# Binding the LexA repressor: changes across an antibody Fv interface

The site on this target poses a mixed chemical problem. Acidic side chains sit beside greasy patches and strand edges, so a binder has to answer charge, bury hydrophobic surface and satisfy polar backbone, all within one footprint. The target is the LexA repressor from a Gammaproteobacteria bacterium, the protein that holds the bacterial SOS response in check. The binder is an antibody Fv with a heavy chain (HC) and a light chain (LC).

Every structure and every binding outcome on this page is computed; none has been measured.

Target sequence: MLTDRQRQVLEFIGNYFAQHGYAPKLVEIANALQIRSRGVVHRYIQALVNEGYLEHFPGKSRGLKLTEQFARIGRQGSIPLIGRIAAGSPIEAIPDQEFLDIGVMFNGPDLYSLEVRGDSMINMGIMDGDIVIIKKADSAQEGQVVVALIDGSAATLKRLHYRQDGQIELRAENDNVPNQIYSPDRVQIQGILSGQIRTY

Starting binder, HC then LC: VH: EVQLVESGGGLVQPDGSLRLSCAVSGYTFDDGYVMNWIRQTPGKGLEWVASVASGDYKRYNPSVKGRITISRDGSKNTFYLQMNSLRAEDTAVYYCAKERALSSVRPPDVWGQGTLVTVSS VL: DIQLTQSPSSLSASVGDRVTITCRASKSIFEIVFDYLNWYQQKPGRAPKLLIYAASSLQSGVPSRFSGSGSGTDFTLTISSLQPEDFATYYCQQILIAPYTFGQGTKVEIK

Co-folded model of the target and the binder:
């Protein structure tokens, strides 16, 4: 059984992991919960370890690890997925408690995000100001959408095509934006498109 | 097994010309290519000289631009380095080096044994 | 042009020692998510052999005692336990922007 303060510490750690992808320092926990003493924070951490919610690796400033028991309690930032919608139809309810959890959806290693400028990918629904989620990669397969660095300096988001003559074609998804062809030493793939996010 | 074999080195007079060859075996360049020439001297160490890529895209070190031409003969799977107006400073061991195919971090991962060019003074 | 400066120019070490070699670039060679730095080993009379690419990625067939670290302008090659076959000259190279320059080399000699 957790005390109210122990629960507050655990909730902070869980939210911090969800937001940053790494553990908070003990000083950050102390500051967030207005705890003056690092000794008091340490005692809360030890209690949570003893109860099976955390593992602690001494000697590291960010040496906390969440356990499976914690993952089952920490559902913060989830949005209920309640149904399906189609034009002109009633909403089809999704039974049981399903949730959208963006952190779970995009939690693989080597992900990063970029803000899109321009409209070269508009035919696939990527618009100026969208956030794209990219998986770091130095190569990609035919037809994948990639972030490519051109001549060591200019970055672009395009669909990848390997030509029969060994050149690389970067294809826009916009009828008004011409495709561009480069020799392979001019193109440095940085990653592969994994998702896109837009807010209104 | 991919092998690169340089040839065409030797002794040459100042202001002379020489053509180096890089013969490739065990690899076809259907997936695209970038081939480099890199030279080495005791005084200057390793120096990138030139490269040629698919689409006949060529790059040169400014130190040799105008005197050196890189090319490929696709029918023979061979790359060339034509060197003109040779100077004493061009004396070096010349290597060809192939970049890894389909990797955009492009390390030169296969090298030939080198061919020595000596420009006599 | 991007200049690469290695330190030290030479060092003497014994079998089993941990060896550290540094490479400093005059401009950052990190772009977006990759560092465009290679490490090579060269023995007398032989061509350079690729050890590390993208600053920290180990080339296939290279022993795990070799590792690369660093980012931006400052890079390190580490040999965790020097073996007799590791006495050689080591070079760094940047491949972000032509001309693709090399460091001056670091000779590792037996003590």
């Amino acid at each position: 059984m957790l005390t109210d303060r122990q629960r507050q510490v655990l909730e902070f750690i869980g939210n911090y992991f969800a937001q940053h992808g790494y553990a908070p320092k003990l000083v950050e926990i102390a500051n967030a919960l207005q705890i003056r003493s690092r000794g008091v924070v340490h005692r809360y951490i030890q209690a949570l370890v003893n109860e099976g919610y955390l593992e602690h690796f001494p000697g590291k400033s960010r040496g906390l690890k969440l356990t499976e028991q914690f993952a089952r309690i920490g559902r913060q930032g989830s949005i209920p997925l309640i149904g399906r919608i189609a034009a002109g139809s009633p909403i089809e309810a999704i039974p049981d408690q399903e949730f959208l959890d963006i952190g779970v959806m995009f939690n693989g290693p080597d992900l990063y995000s970029l803000e899109v400028r321009g409209d070269s990918m508009i035919n696939m629904g990527i618009m100026d100001g969208d956030i794209v989620i990219i998986k770091k990669a130095d190569s990609a397969q035919e037809g994948q959408v990639v972030v490519a660095l051109i001549d060591g300096s200019a970055a672009t988001l395009k669909r990848l095509h390997y030509r029969q003559d060994g050149q690389i074609e970067l294809r826009a998804e916009n009828d008004n934006v011409p495709n561009q062809i480069y020799s392979p030493d001019r193109v440095q793939i940085q990653g592969i498109l994994s998702g896109q996010i837009r807010t209104y | 097994e991919v092998q690169l074999v340089e040839s065409g080195g030797g002794l040459v007079q100042p202001d002379g010309s020489l053509r180096l060859s890089c013969a490739v075996s065990g690899y076809t360049f259907d997936d695209g290519y970038v081939m480099n020439w890199i030279r080495q001297t005791p005084g200057k160490g390793l120096e990138w000289v030139a490269s040629v890529a698919s689409g006949d895209y060529k790059r040169y070190n400014p130190s040799v631009k105008g005197r050196i031409t890189i090319s490929r003969d696709g029918s023979k799977n061979t790359f060339y380095l034509q060197m003109n107006s040779l100077r004493a400073e061009d004396t070096a061991v010349y290597y060809c080096a192939k970049e890894r195919a389909l990797s955009s971090v492009r390390p030169p991962d296969v090298w030939g044994q080198g061919t020595l060019v000596t420009v006599s003074s | 042009d991007i200049q690469l400066t290695q330190s030290p120019s030479s060092l003497s070490a014994s079998v089993g020692d941990r060896v550290t070699i540094t490479c400093r670039a005059s401009k950052s060679i990190f772009e977006i998510v990759f560092d465009y730095l290679n490490w090579y080993q060269q023995k007398p009379g032989r061509a350079p052999k690729l050890l590390i690419y993208a600053a920290s990625s180990l080339q296939s067939g290279v022993p795990s005692r070799f590792s690369g670290s660093g980012s931006g302008t400052d890079f390190t090659l580490t040999i965790s336990s020097l073996q007799p076959e590791d006495f050689a000259t080591y070079y760094c190279q940047q491949i972000l922007i032509a001309p693709y320059t090399f460091g001056q080399g670091t000779k590792v000699e037996i003590k």

Binder residues are numbered sequentially along each chain. At the start, HC CDR2 and CDR3 cover the target's D185 region and the strand around I189, while LC CDR1 lies over Y112, K136, L149 and Q190. The starting design is the first current lead, and each mutant below is compared with the current lead of its moment.

## HC S104L

S104 sits in HC CDR3. It pairs backbone to backbone with target D138, and its side chain hydrogen-bonds to the backbone of D138 and I189. The change puts leucine here. The mutant underperforms the current lead in silico by a wide margin, so S104 stays. The model gives no trustworthy placement for L104. A likely reason is polarity: leucine's side chain cannot form the hydrogen bonds that serine's does.

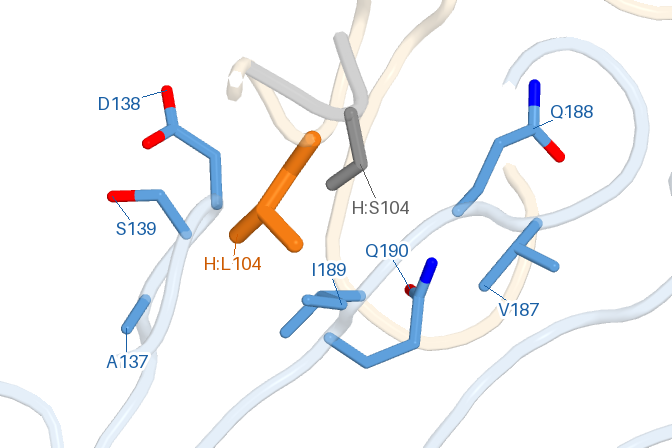
HC S104L laid onto the earlier design's pose, with the old side chain in gray, the new one in orange and target residues including D138, Q188 and I189 in blue. In every panel, a dashed line is a polar contact in that particular model; the text follows the consensus of the predictions, so the two can differ.

## HC Y57L

Y57, in HC CDR2, lies against target S183, D185 and R186. Leucine replaces it in this mutant. The change is predicted to be severely damaging, and the current lead keeps its tyrosine. L57 has no reliable modelled position, so the contacts cannot settle the cause; the loss of a large aromatic side chain with a polar hydroxyl probably matters.

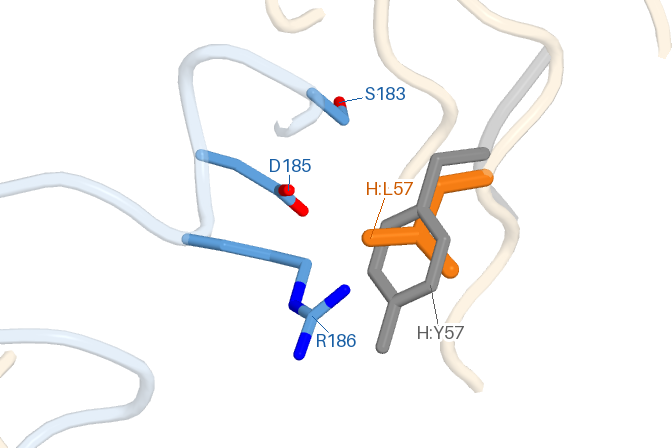
HC Y57L beside target residues S183, D185 and R186.

## HC R59F

R59, also in HC CDR2, forms salt bridges with target D151 and D185, although it also sits near the like-charged R186. The change swaps it for phenylalanine. Predicted affinity decreases sharply, and R59 is retained. F59 cannot be placed with confidence, but it carries no positive charge to offer the two aspartates, which is the probable cause.

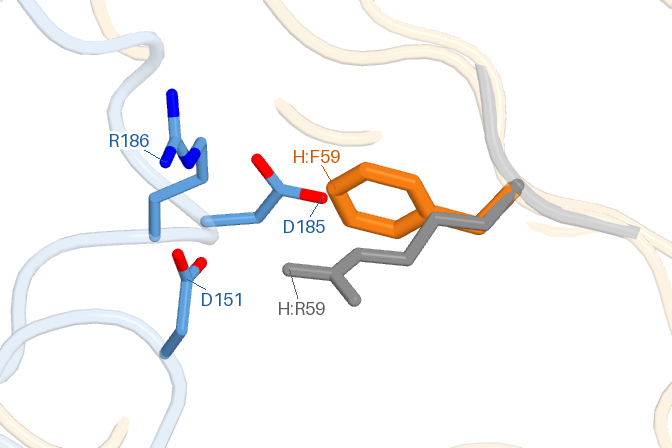
HC R59F laid onto the earlier design's pose, near target residues D151, D185 and R186.

## HC V34I/S103G and LC F34W

Three changes arrive together. HC V34 touches target D185, HC S103 makes only marginal contact with D138, and LC F34 covers K136, A137, D138 and Q190. The mutant outperforms the current lead in silico, and all three changes are carried forward.

HC I34 now reaches P184 as well as D185, and G103 pairs backbone to backbone with I189. LC W34 keeps the contacts of F34 and adds a side-chain hydrogen bond to the backbone of I189. Tryptophan's mix of aromatic surface and polar N–H plausibly helps, but the three effects are not separated.

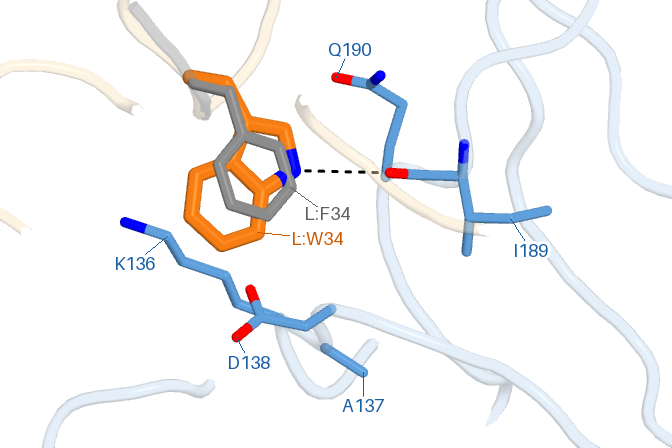
LC F34W with target residues K136, A137, D138, I189 and Q190.

## LC V33I

V33, in LC CDR1, touches target Y112, K136 and Q190, and its backbone hydrogen-bonds to K136. Isoleucine is the change. It is predicted to impair binding, so V33 remains in the current lead. I33 touches the same three residues but loses the backbone hydrogen bond to K136, and the neighboring W34 loses A137. The larger side chain may disturb the local fit.

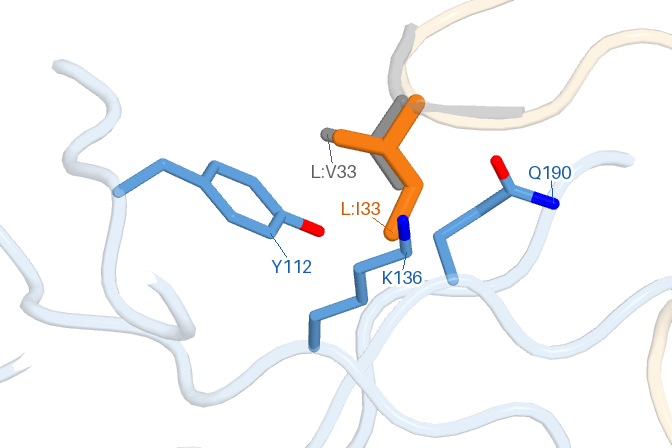
LC V33I with target residues Y112, K136 and Q190.

## HC Y57Q/L102W and LC Y36Q

HC Y57 again covers S183, D185 and R186; HC L102 rests on target Y162; LC Y36 touches L149 and Q188 and hydrogen-bonds to Q190. This mutant changes all three. It is expected to reduce affinity greatly, and none of the changes is kept. No new side chain has a dependable position, so the blame cannot be divided. Both glutamines do remove aromatic surface, which may contribute.

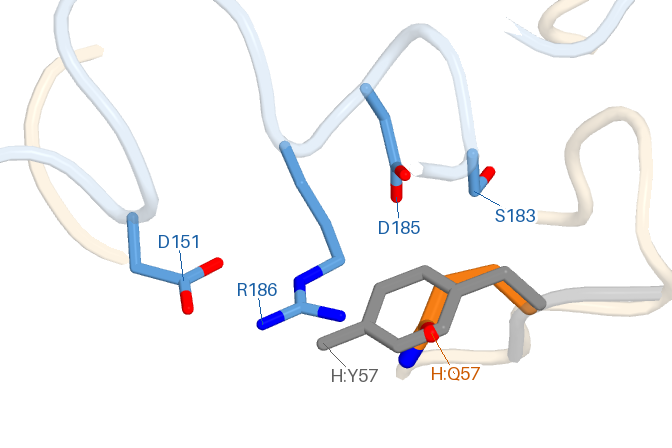
HC Y57Q near target residues D151, S183, D185 and R186.

## HC D30A and LC I32V/Y36T

HC D30 lies at the rim, with slight contact to target Q164 and G166. LC I32 touches Q190, and LC Y36 contacts L149 and Q188 while hydrogen-bonding to Q190. The three changes together are predicted to be highly damaging, and the current lead is unchanged.

V32 contacts L149 and Q190, and A30 remains peripheral, but T36 holds no steady contact with the target. LC Y53 gains a hydrogen bond to D138, while HC R59 loses its salt bridge with D151. Threonine's smaller, non-aromatic side chain may explain part of the drop, though no single change is isolated.

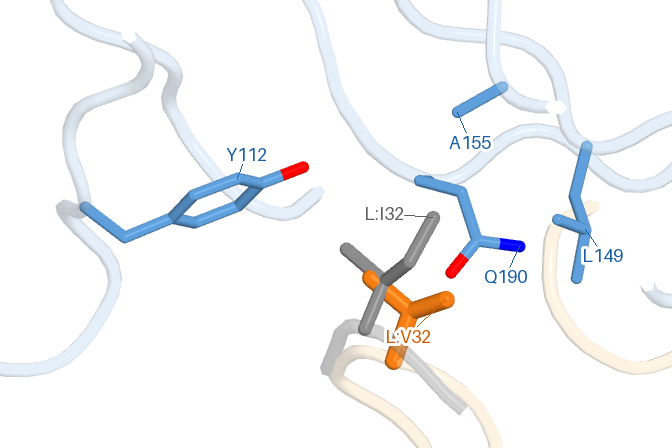
LC I32V with target residues Y112, L149, A155 and Q190.

## HC R59Y

Here R59, which bridges D151 and D185, becomes tyrosine, an aromatic residue with a hydroxyl. The mutant falls far behind the current lead in predicted affinity, and arginine stays. Y59 lacks a confident placement. As with phenylalanine, the likely problem is the missing positive charge; the hydroxyl does not appear to make up for it.

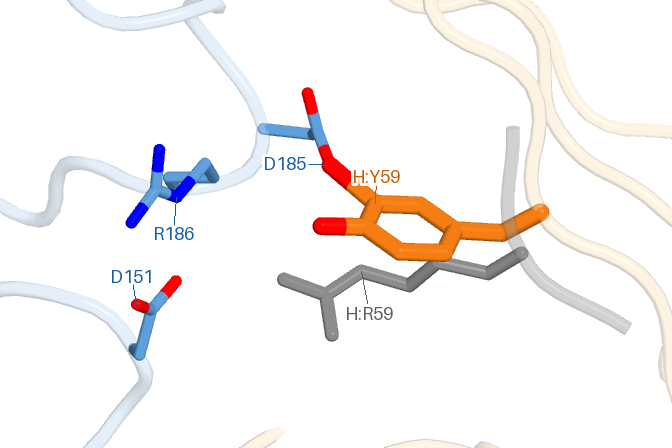
HC R59Y near target residues D151, D185 and R186.

## HC E99R

E99, in HC CDR3, sits close to target D185, negative beside negative. The change reverses its charge. The mutant is predicted to improve binding, and R99 joins the current lead.

R99 forms a salt bridge with D185. HC S51 also gains a hydrogen bond to D185, and L102 reaches S139 and I189. Some contacts disappear: A101 with P184, the S104 backbone pairing with D138, and a hydrogen bond from R106 to the backbone of P184. Turning repulsion into attraction is the probable source of the gain.

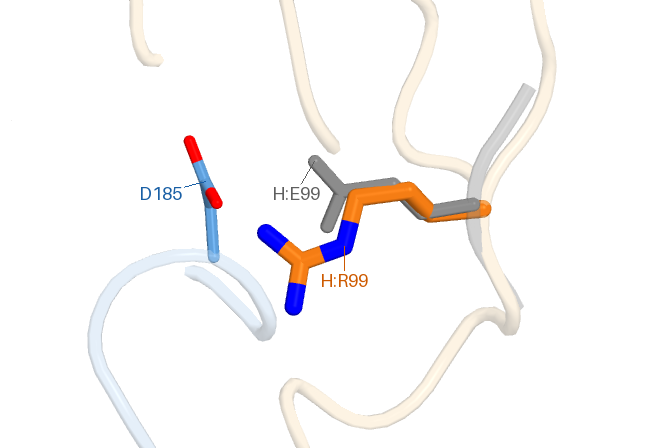
HC E99R with target residue D185.

## HC S51Y

S51, in HC CDR2, hydrogen-bonds to target D185. The change introduces tyrosine. Predicted affinity decreases by a large amount, and serine is kept. Y51 preserves the hydrogen bond and adds contact with D185, so the direct contacts do not explain the loss. Elsewhere, HC S54 loses its backbone hydrogen bond to S183 and LC I32 loses L149, perhaps because the bulkier side chain shifts its surroundings.

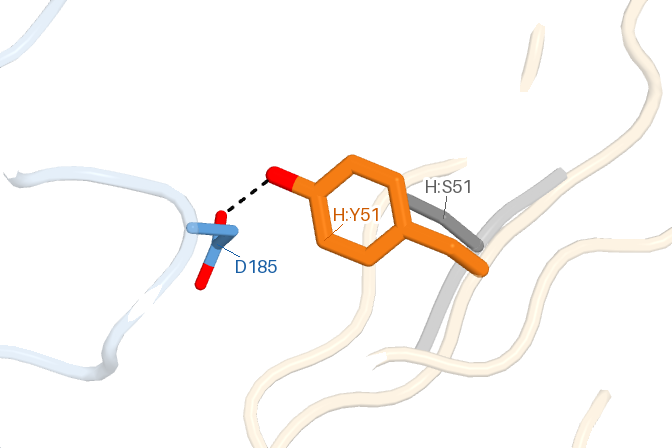
HC S51Y with target residue D185.

## HC S54L

S54 touches target G166 and P184, and its backbone hydrogen-bonds to S183. Leucine takes its place. The mutant is predicted to bind far more weakly than the current lead, which keeps S54.

L54 still meets G166 but loses P184 and the S183 bond. HC Y57 picks up Q167, yet I34 loses P184, S51 loses its bond to D185, and A53 trades D185 for P184. Leucine's extra bulk probably displaces this part of the interface.

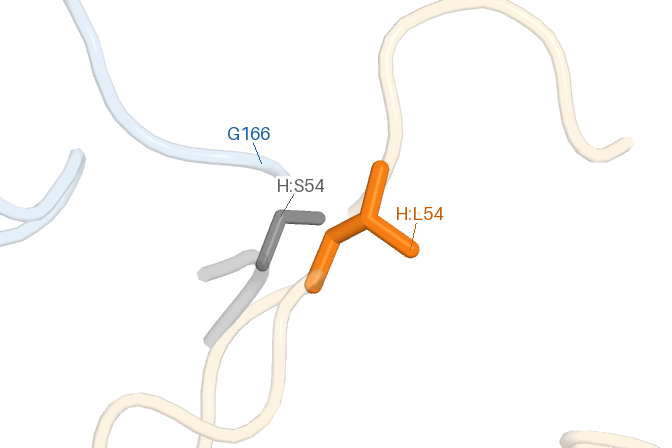
HC S54L, with the old binder laid onto the new pose, near target residue G166.

## HC R59G/R99Q and LC V33T

HC R59 and R99 both form salt bridges with target D185, and LC V33 covers Y112, K136 and Q190 with its backbone bonded to K136. All three change at once. The mutant underperforms in silico, and the current lead stands.

G59 and Q99 make no steady contact with the target. T33 hydrogen-bonds to Y112 and Q190, but its backbone bond moves from K136 to Q190. Losing two positive charges opposite D185 is a reasonable explanation, though the contribution of V33T remains unknown.

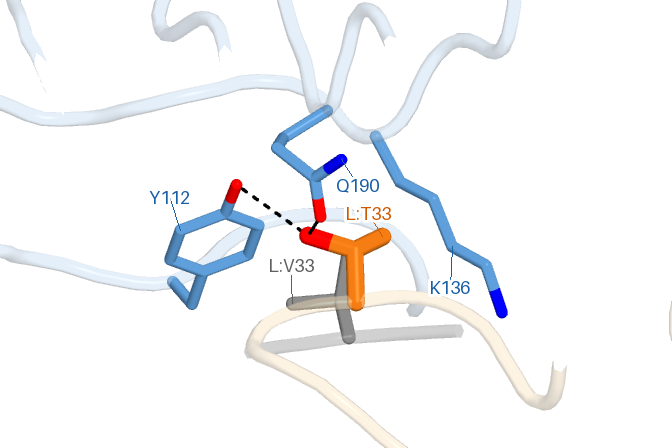
LC V33T with target residues Y112, K136 and Q190.

## HC L102I/V105I and LC E31K

HC L102 touches target S139, Y162, I168 and I189; HC V105 has only light contact with D138; LC E31 lies on L149. The combined changes are predicted to be advantageous, and all three enter the current lead.

I102 keeps S139 and Y162, and its backbone bonds to Y162. I105 now covers D138 and Q188, while K31 stays on L149. HC A101 regains P184, although G103 loses backbone pairings with P184 and V187. The larger side chain at 105 may help, but the trio cannot be untangled.

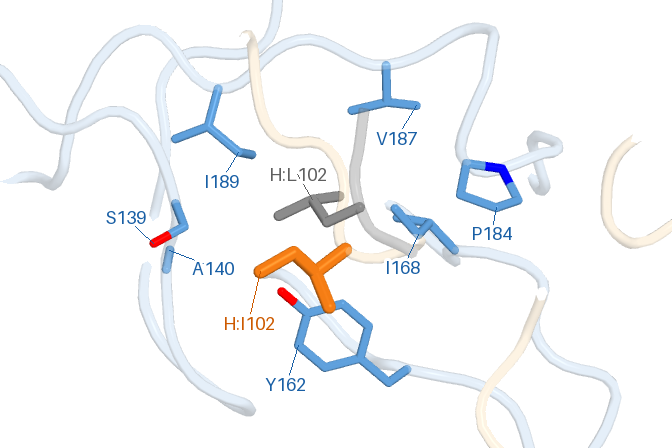
HC L102I with target residues including S139, Y162, I168 and I189.

## HC G55E

G55, in HC CDR2, comes only marginally near target Q167. Glutamate is the change. The model expects a severe loss of affinity, and glycine remains. E55 finds no steady partner. Nearby, S51 loses its hydrogen bond to D185, A53 shifts from D185 to P184, and S54 loses G166. A larger, charged side chain probably disturbs its neighbors here.

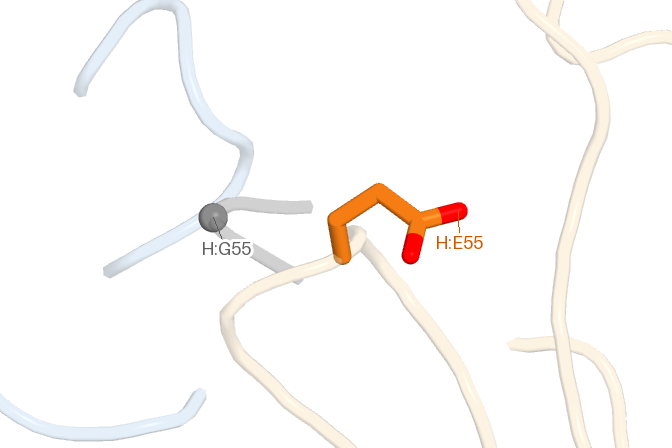
HC G55E, with the old binder laid onto the new pose and no target residue close enough to be drawn.

## HC S51I/I102M and LC K31L

HC S51 hydrogen-bonds to target D185, HC I102 contacts S139 and Y162, and LC K31 lies on L149. Each becomes a different hydrophobic residue. The mutant is predicted to impair binding, and the current lead is kept.

I51 touches D185 but cannot hydrogen-bond through its side chain. M102 loses S139, while L31 adds G152. HC R59 loses both its salt bridges, and LC Y100 gains a hydrogen bond to D185. Weaker polar contact with D185 and D151 may be to blame, but which change causes it is unclear.

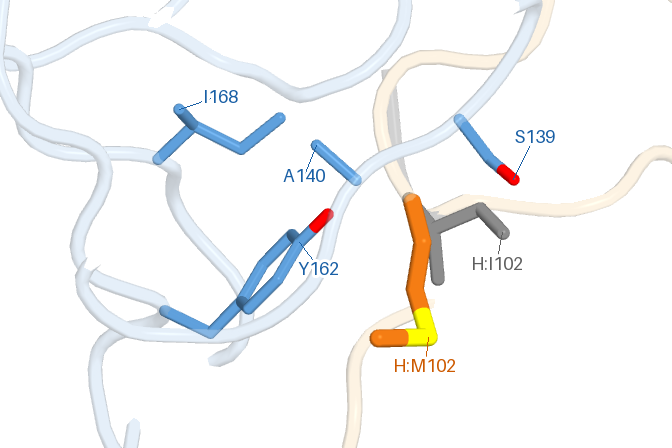
HC I102M with target residues S139, A140, Y162 and I168.

## HC D30N/I102R/I105W

HC D30 grazes target Q164, I102 contacts S139 and Y162, and I105 covers D138 and Q188. All three change together. The mutant is predicted to be tolerated, performing about as well as the current lead, and the changes are not carried forward.

N30 remains peripheral. R102 keeps Y162 but loses S139. W105 adds a side-chain hydrogen bond to the backbone of I189, while S104 loses its bond to the backbone of D138. These gains and losses may offset each other.

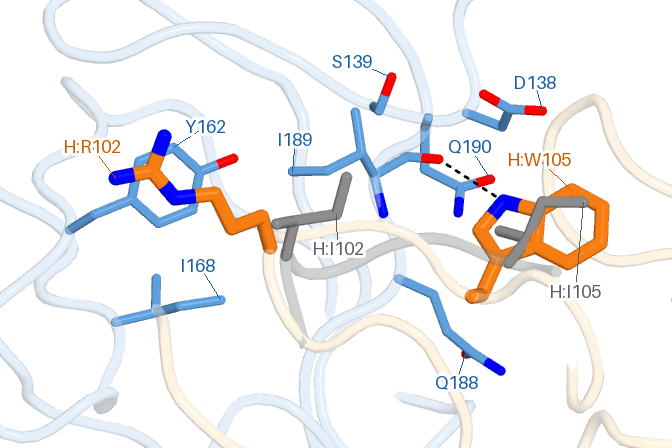
HC I102R/I105W with target residues including D138, Y162, Q188 and I189.

## The best design

The best design is the lead that carries HC V34I, E99R, L102I, S103G and V105I with LC E31K and F34W. It is predicted to bind far better than the starting design, and its modelled interface is held with moderate confidence.

Final binder, HC then LC: VH: EVQLVESGGGLVQPDGSLRLSCAVSGYTFDDGYIMNWIRQTPGKGLEWVASVASGDYKRYNPSVKGRITISRDGSKNTFYLQMNSLRAEDTAVYYCAKRRAIGSIRPPDVWGQGTLVTVSS VL: DIQLTQSPSSLSASVGDRVTITCRASKSIFKIVWDYLNWYQQKPGRAPKLLIYAASSLQSGVPSRFSGSGSGTDFTLTISSLQPEDFATYYCQQILIAPYTFGQGTKVEIK

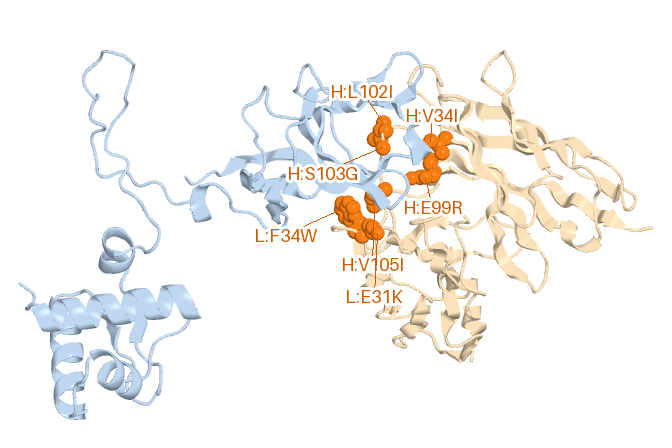
The whole final complex, with the target in pale blue, the binder in pale orange and the side chains that differ from the start as orange spheres.

## What this target wants from a binder

The predictions favor positive charge opposite D185. Arginine at HC 59 is the clearest case: phenylalanine and tyrosine each do badly alone, and glycine appears in a weaker triple mutant. At HC 99, arginine improves on glutamate by itself, so an acid facing D185 is best avoided.

Around these charges, HC CDR2 favors small residues at three positions. Serine suits 51 and 54, where tyrosine and leucine respectively are costly, and glycine suits 55, where glutamate is. Tyrosine is favored at HC 57: leucine fails alone, and glutamine fails in company. In HC CDR3, S104 serves the target's backbone, and leucine is a poor substitute.

On the light chain, valine is favored at 33. Isoleucine loses the backbone bond to K136 and scores worse, and threonine loses it too, within a weaker combination. Tyrosine at 36 looks important, but both replacements were tested only alongside other changes. Tryptophan at 34 and lysine at 31 belong to improving combinations, so their own worth is unproven.

HC 102 and 105 are less settled. Isoleucine at both accompanies a gain, while arginine at 102 with tryptophan at 105 roughly breaks even. Tryptophan or methionine at 102 appears only in weaker mutants, never alone. The safest course the predictions suggest is to keep the arginines, the small CDR2 residues and the backbone-bonding positions, and to explore HC 102 and 105 one change at a time.